Interviewer: How does the starting minibinder sit on its target, a bacterial RNase H type-1 domain-containing protein?

Target: MAGDPGREWLLMVDGAARGNPGEAGCGAVICNETGAVAEEVCHYLGRATNNVAEYEALLVGLEGVLRLGGRRLRIQSDSELLVRQLTGQYRVRDEKLKKLYGKAVSLLRRLDAYRIIHVPREQNRMADRLANRAIDSALKKRAPQRES

Starting binder: MEELEEIADNLAGEFFEYMNMPGFEEEKRRFDRIYDKLERALDEGDERAARRYIRELEKLVAEAERLDEEERRRLQQ

Predicted structure:
């Protein structure tokens, strides 16, 4: 029996990098089946590529969903590469990405049902803001002290 | 070969980041056709063919970057 869209959780994920590679962060917004925001997650990643940041966002988001008890999930990403790789249209070839992909597949298998969709950047702004906030906060904490 | 595998993922990531807007389906199809050939070359260990397809894809990434820049300028007017 296919899940009713009103019964599924929503996960919005986004990775950000200032350069490729560059200072990177990831963000995830978890909405429960009522549509309420259950949790917002963001992490500073240090230096990473855009692709790595996108996968890290997915991982932190999936772990959050599972911890909160979500079992049926719609996943939104503005990374078309990530979506193509997770739906089997493209293979994952880079060794670092393969490790992240494997972790993602492992977490996805713990769900009762999921679907992964690509959305335009304009439709993923909440996750984008979280990813960028993580970078900005980390860089502000490490700003050099003024001397003399 | 590990270098070429990393380049493949990076090229795809860059291309779709630039083409992250409606209206570029022909460009995406062209990229996908050449990328399929690159994947086959990598699977077969044919490094010479893989480097040829990478050069073709680099041209498509450069065009995608140019189209993205043009679209940003249009939206700022």
């Amino acid at each position: 029996m296919a899940g009713d869209p009103g019964r599924e959780w929503l996960l919005m994920v986004d990775g950000a990098a200032r350069g490729n590679p560059g200072e990177a962060g990831c963000g995830a917004v978890i909405c429960n089946e009522t549509g309420a925001v259950a949790e917002e997650v963001c992490h500073y990643l240090g230096r990473a590529t855009n692709n790595v940041a996108e996968y890290e966002a997915l991982l932190v988001g999936l772990e959050g969903v599972l911890r909160l008890g979500g079992r049926r999930l719609r996943i939104q990403s503005d990374s078309e590469l990530l979506v193509r790789q997770l739906t089997g249209q493209y293979r994952v070839r880079d060794e670092k990405l393969k490790k992240l992909y494997g972790k993602a597949v492992s977490l996805l298998r713990r769900l009762d049902a999921y679907r992964i969709i690509h959305v335009p950047r304009e439709q993923n702004r909440m996750a984008d803001r979280l990813a960028n906030r993580a970078i900005d906060s980390a860089l502000k904490k490490r700003a050099p002290q003024r001397e003399s | 070969m590990e270098e070429l595998e990393e380049i493949a993922d990076n090229l795809a990531g860059e291309f779709f980041e630039y083409m992250n807007m409606p209206g570029f389906e022909e460009e995406k199809r062209r990229f996908d056709r050449i990328y399929d050939k690159l994947e086959r070359a990598l699977d077969e260990g044919d490094e010479r063919a893989a480097r040829r397809y990478i050069r073709e894809l680099e041209k498509l990434v450069a065009e995608a970057e140019r189209l993205d820049e043009e679209e940003r300028r249009r939206l700022q007017q």

Designer: The structures and outcomes here are all computed, not measured. In helix 1, binder D9 hydrogen bonds to the backbone of target R93 and D94, and binder F16 rests against target E80, R84 and Y90. Helix 2 adds salt bridges: binder K28 to target E80, D32 to target R84, E39 to target R93, and D43 to target R91 and R93. This is our first baseline.

Interviewer: What does D9→E do to the binder?

Designer: Predicted binding is reduced. The binder shifts pose, and E9 lies against target K103, away from the R93 loop. Since the charge is the same, the extra methylene probably spoils the hydrogen-bond geometry.

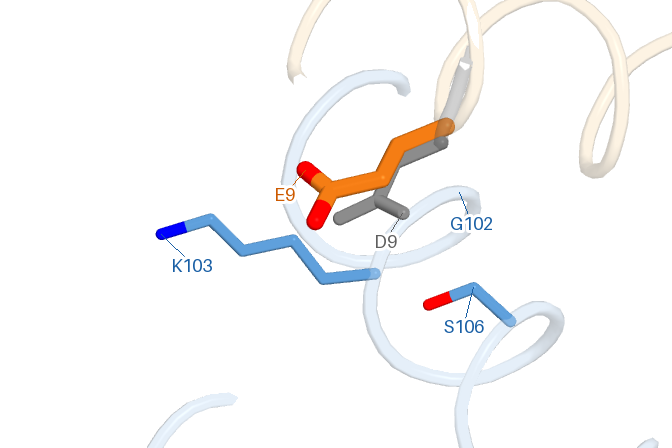
D9→E near target K103, with the old binder overlaid on the new pose, old side chain gray, new orange and target residues blue. Throughout, dashed lines are the polar contacts of just the one model drawn; only those that persist from model to model count as bonds in the text.

Interviewer: What about E5→R, E14→R, F16→Y and Y35→F together?

Designer: This variant is predicted to bind far more weakly, with no reliable placement. Binder E5 paired with target R93, which arginine might repel. Binder F16 and Y35 both touched target Y90, while E14 only grazed the target. No single substitution can be blamed.

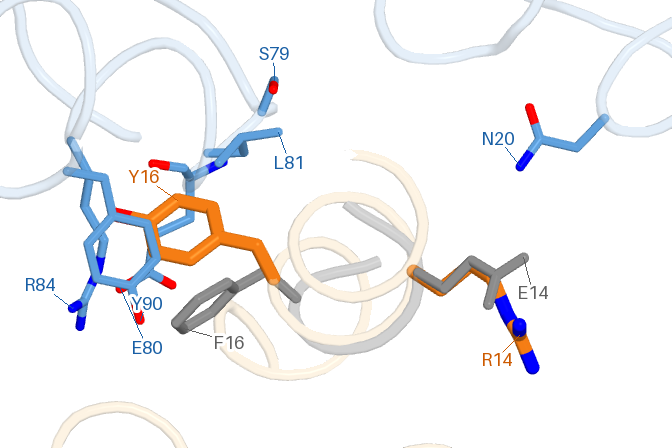
F16→Y and E14→R overlaid on the baseline pose, with target N20, E80, R84 and Y90.

Interviewer: And E17→R, in helix 1?

Designer: Predicted binding is greatly reduced, and the pose becomes uncertain. Binder E17 made a backbone hydrogen bond to target R121, so the new arginine may bring two positive charges too close.

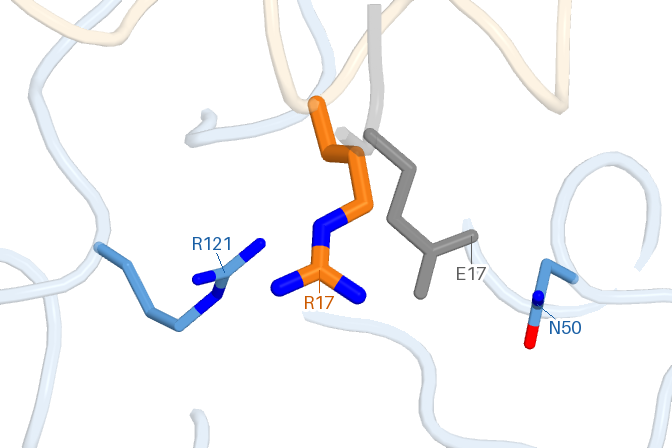
E17→R overlaid on the baseline pose, near target N50 and R121.

Interviewer: How does D9→R fare?

Designer: It is predicted to bind much more weakly, without a dependable pose. Aspartate can accept hydrogen bonds from the backbone at target R93 and D94. Arginine, a long, positive donor, seems unsuited to that job.

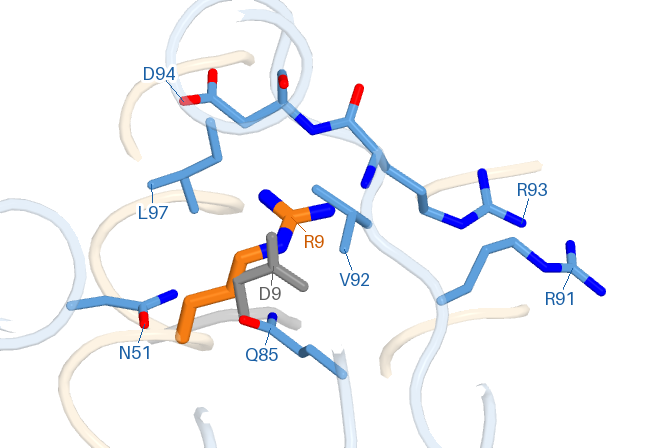
D9→R with target N51, R93, D94 and L97.

Interviewer: Suppose E5→R, E6→K, D9→N and K28→R are combined?

Designer: Predicted binding is sharply reduced, and no trustworthy complex emerges. Lysine might relieve the repulsion between binder E6 and target D94, but the set strips acids from around target R93 and alters the partner of target E80. The effects can't be separated.

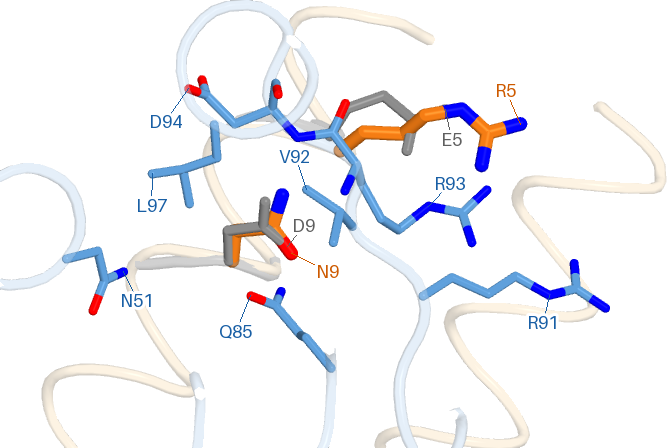
D9→N and E5→R overlaid on the baseline pose, with target N51, R93 and D94.

Interviewer: What of D9→R with D32→S, E39→Q and R72→E?

Designer: The variant is predicted to bind far more weakly, and its position is unresolved. D9→R already does that alone. Removing the acids that paired with target R84 and R93 may add to the damage, and reversing binder R72's charge near target R121 brings no rescue.

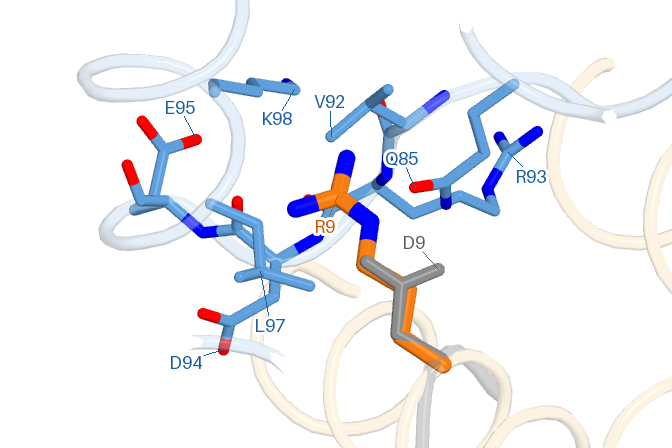
D9→R overlaid on the baseline pose, with target Q85, R93, D94 and L97.

Interviewer: What happens with E39→D, in helix 2?

Designer: Predicted binding is improved, and this becomes the baseline. The shorter acid keeps the salt bridge to target R93 and adds a backbone hydrogen bond with it, perhaps letting that arginine settle closer. Binder R72 also no longer sits near the like charge of target R121.

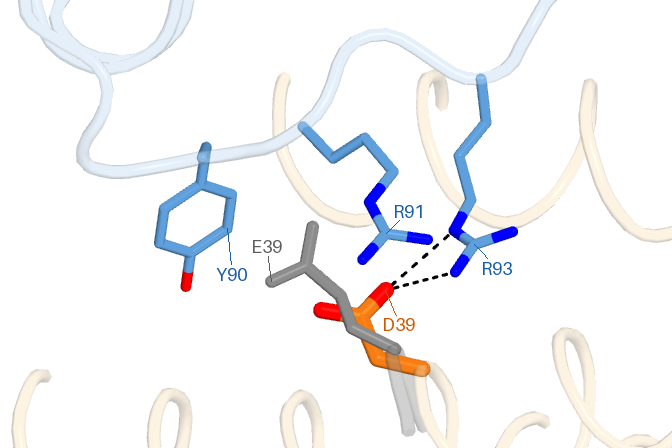
E39→D with target Y90, R91 and R93.

Interviewer: From there, how about D9→V, N20→Q, Y35→F and D39→E?

Designer: Predicted binding is greatly reduced. The binder adopts another pose, with V9 against target G102 and K103, Q20 against target T87 and G88, and both F35 and E39 at target R109. Valine can't make aspartate's side-chain hydrogen bonds, a plausible cause that this variant doesn't isolate.

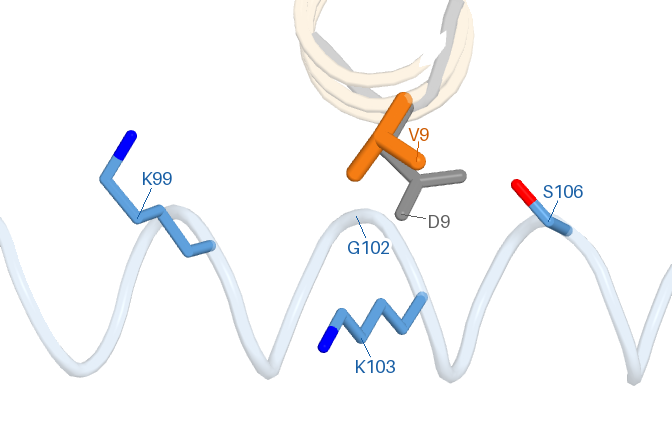
D9→V near target G102 and K103, with the old binder overlaid on the new pose.

Interviewer: And N20→K, in the loop after the binder's helix 1?

Designer: It is predicted to bind more weakly. Asparagine hydrogen bonded to target H118 and the backbone of target D78 and R121. Lysine trades those bonds for salt bridges to target E54 and D78, while lying beside the positive R121. In this setting the trade apparently doesn't pay.

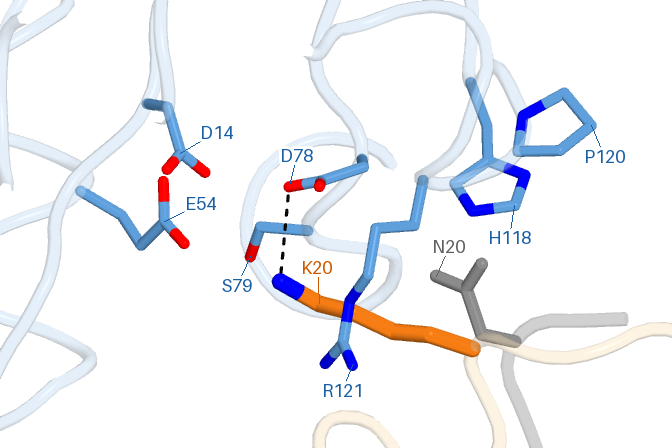
Binder N20→K with target E54, D78, H118 and R121.

Interviewer: What about N20→K with M21→E, D36→S and D39→E?

Designer: This variant is predicted to bind more tightly, so all four substitutions enter the baseline. Binder K20 pairs with target D78. The restored E39 keeps both links to target R93 and hydrogen bonds to the backbone of target R91. Binder D9 gains a hydrogen bond to target Q85, while binder F31 leaves target Y90.

Binder positions 21 and 36 have no lasting contact before or after. With N20→K unfavorable alone and D39→E undoing an earlier gain, the contacts don't fully explain the result.

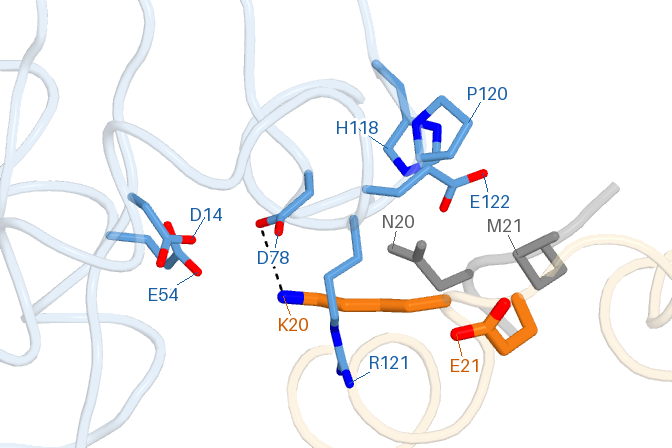
Binder N20→K and M21→E with target E54, D78 and R121.

Interviewer: How does K28→Y in helix 2 compare?

Designer: Predicted binding is reduced. Tyrosine still touches target E80 but loses lysine's salt bridge, suggesting that charge matters here beyond simple contact.

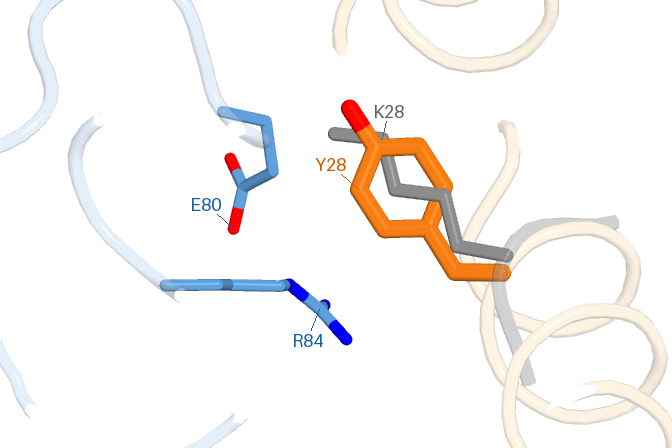
K28→Y with target E80 and R84.

Interviewer: And R72→Q, in helix 3?

Designer: Predicted binding is essentially unchanged, so the baseline keeps R72. That arginine has no persistent contact, and glutamine only brushes target R121. A new salt bridge between binder E21 and target R121 brings no evident benefit.

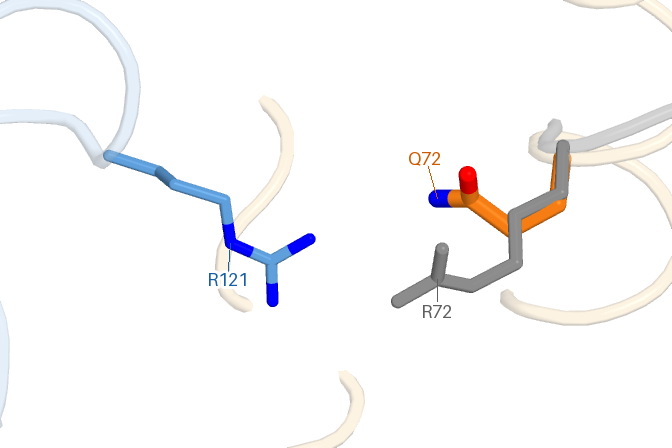
R72→Q with target R121.

Interviewer: What does D43→Q do in helix 2?

Designer: It leaves predicted binding greatly reduced. Aspartate bridged target R91 and R93, whereas neutral glutamine scarcely reaches R91. Binder E39 also loses its backbone hydrogen bond to target R93, so D43 may help position both arginines.

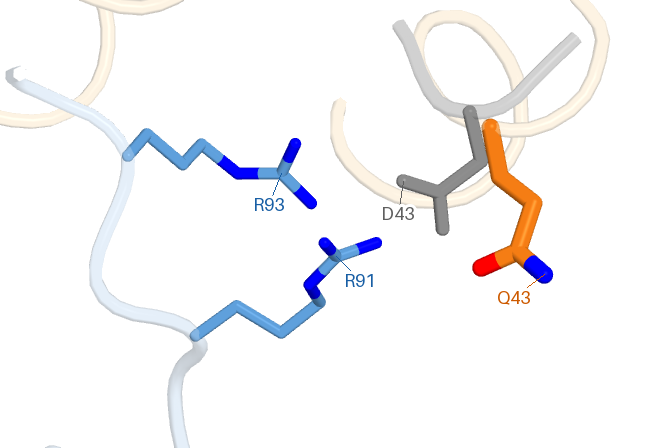
D43→Q with target R91 and R93.

Interviewer: And F16→K, in helix 1?

Designer: The variant is predicted to bind far more weakly, with no convincing pose. The ring covered target E80, R84 and Y90, and a flexible, charged lysine probably can't replace that broad, nonpolar face.

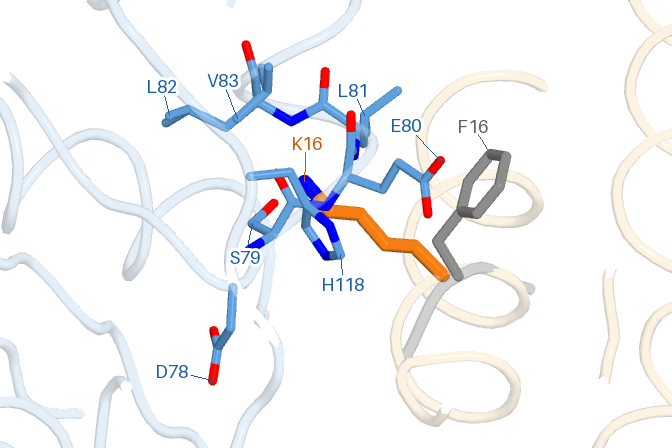
F16→K overlaid on the baseline pose, with target D78, E80 and L81.

Interviewer: What comes of D9→S, E17→R, K20→R and E39→Q?

Designer: Predicted binding is sharply reduced. Binder S9 keeps only the backbone hydrogen bond to target N51, and Q39 hardly meets target R91 and R93. Binder R17 switches its salt bridge from target R121 to E54, and R20 still pairs with target D78. Those pairings seem unable to offset the lost hold on the target's R93 loop.

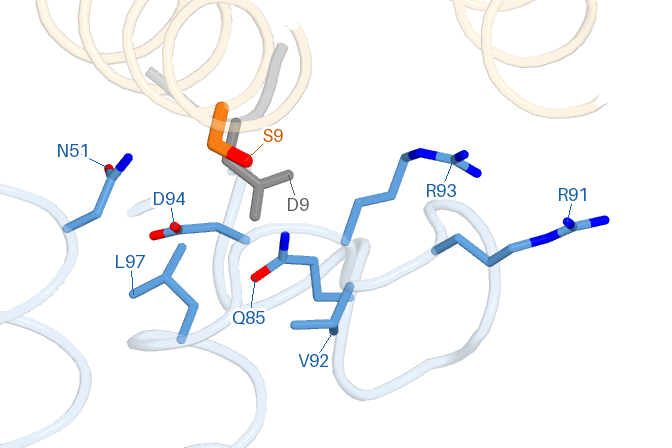
D9→S with target N51, Q85, R93 and D94.

Interviewer: How about E14→R, F15→Y, E21→M and R30→I?

Designer: Together they are predicted to bind more weakly. Binder position 14 only skims target N20 either way, and the others make no sustained contact. Binder E2 comes near the like-charged target E95, but the contacts offer little explanation.

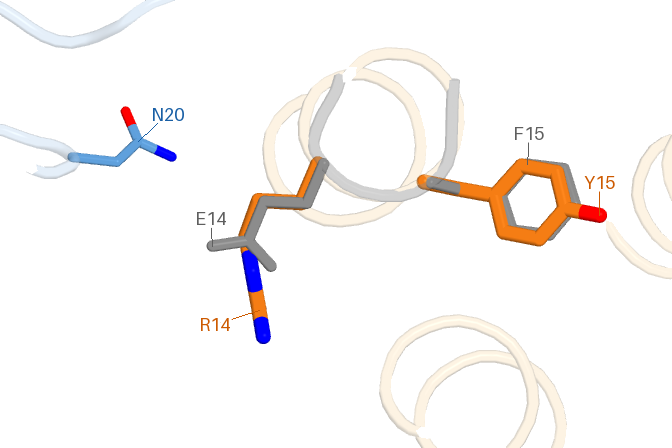
E14→R and F15→Y with target N20.

Interviewer: What does F16→A do?

Designer: Predicted binding is greatly reduced. Alanine still touches target E80 but can't reach target R84 or Y90. No charge is added this time, which suggests that losing the ring is itself costly.

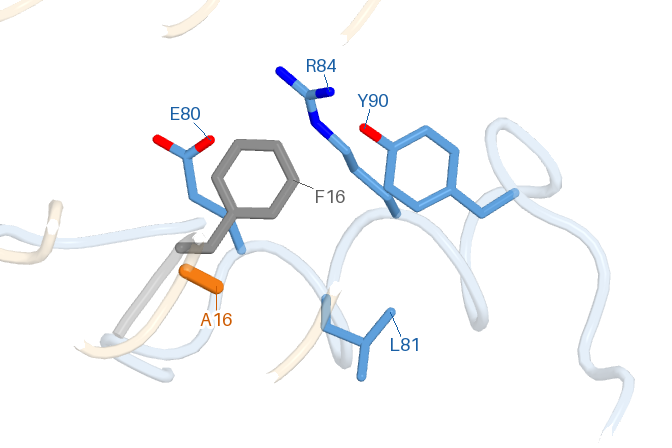
F16→A with target E80, L81, R84 and Y90.

Interviewer: And E6→S, N10→V, E17→D and K28→A?

Designer: This variant is predicted to bind more weakly. Binder S6 replaces a like-charge encounter with a hydrogen bond to target D94. However, V10 loses the hydrogen bond to target N20, and D17 and A28 lose salt bridges to target R121 and E80, respectively. Binder K20 and E39 also shed contacts. The losses likely outweigh any gain.

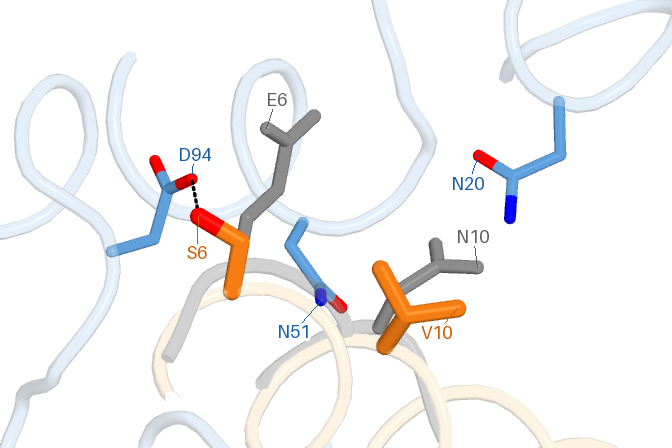
E6→S and N10→V with target N20, N51 and D94.

Interviewer: Which design comes out best overall?

Designer: The one carrying N20→K, M21→E and D36→S, with position 39 back at glutamate. It is predicted to bind much more tightly than the start, with a confidently modelled interface.

Final binder: MEELEEIADNLAGEFFEYMKEPGFEEEKRRFDRIYSKLERALDEGDERAARRYIRELEKLVAEAERLDEEERRRLQQ

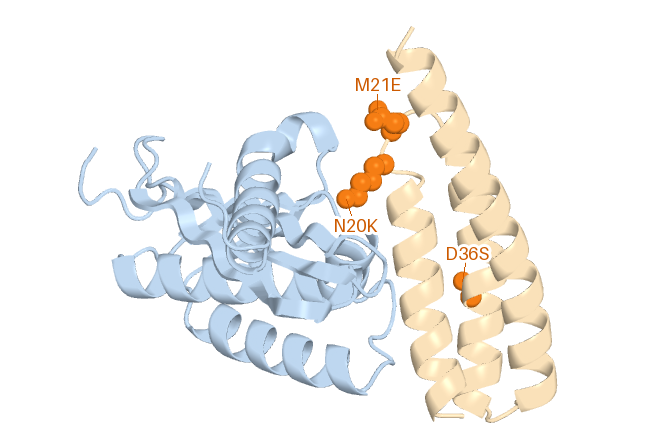
The whole final complex, with the target pale blue, the binder pale orange and side chains that differ from the start as orange spheres.

Interviewer: So what does this target want from a binder?

Designer: The predictions favor acids around the target's R91 to D94 loop. That means a short aspartate at binder position 9 for the loop's backbone, and binder E5, E39 and D43 for its arginines. Either acid can serve at 39, depending on the surrounding sequence.

They also favor phenylalanine at binder position 16 against target E80, R84 and Y90, flanked by binder D32 and Y35, with a positive side chain at 28 for target E80. Binder K20 reaches target D78, but is favored only alongside its accompanying substitutions.

The predictions argue against lengthening binder D9 or reversing its charge, neutralizing D43, removing the F16 ring, putting arginine at 17 or giving up the charge at 28. A new salt bridge is best judged against the contacts it displaces.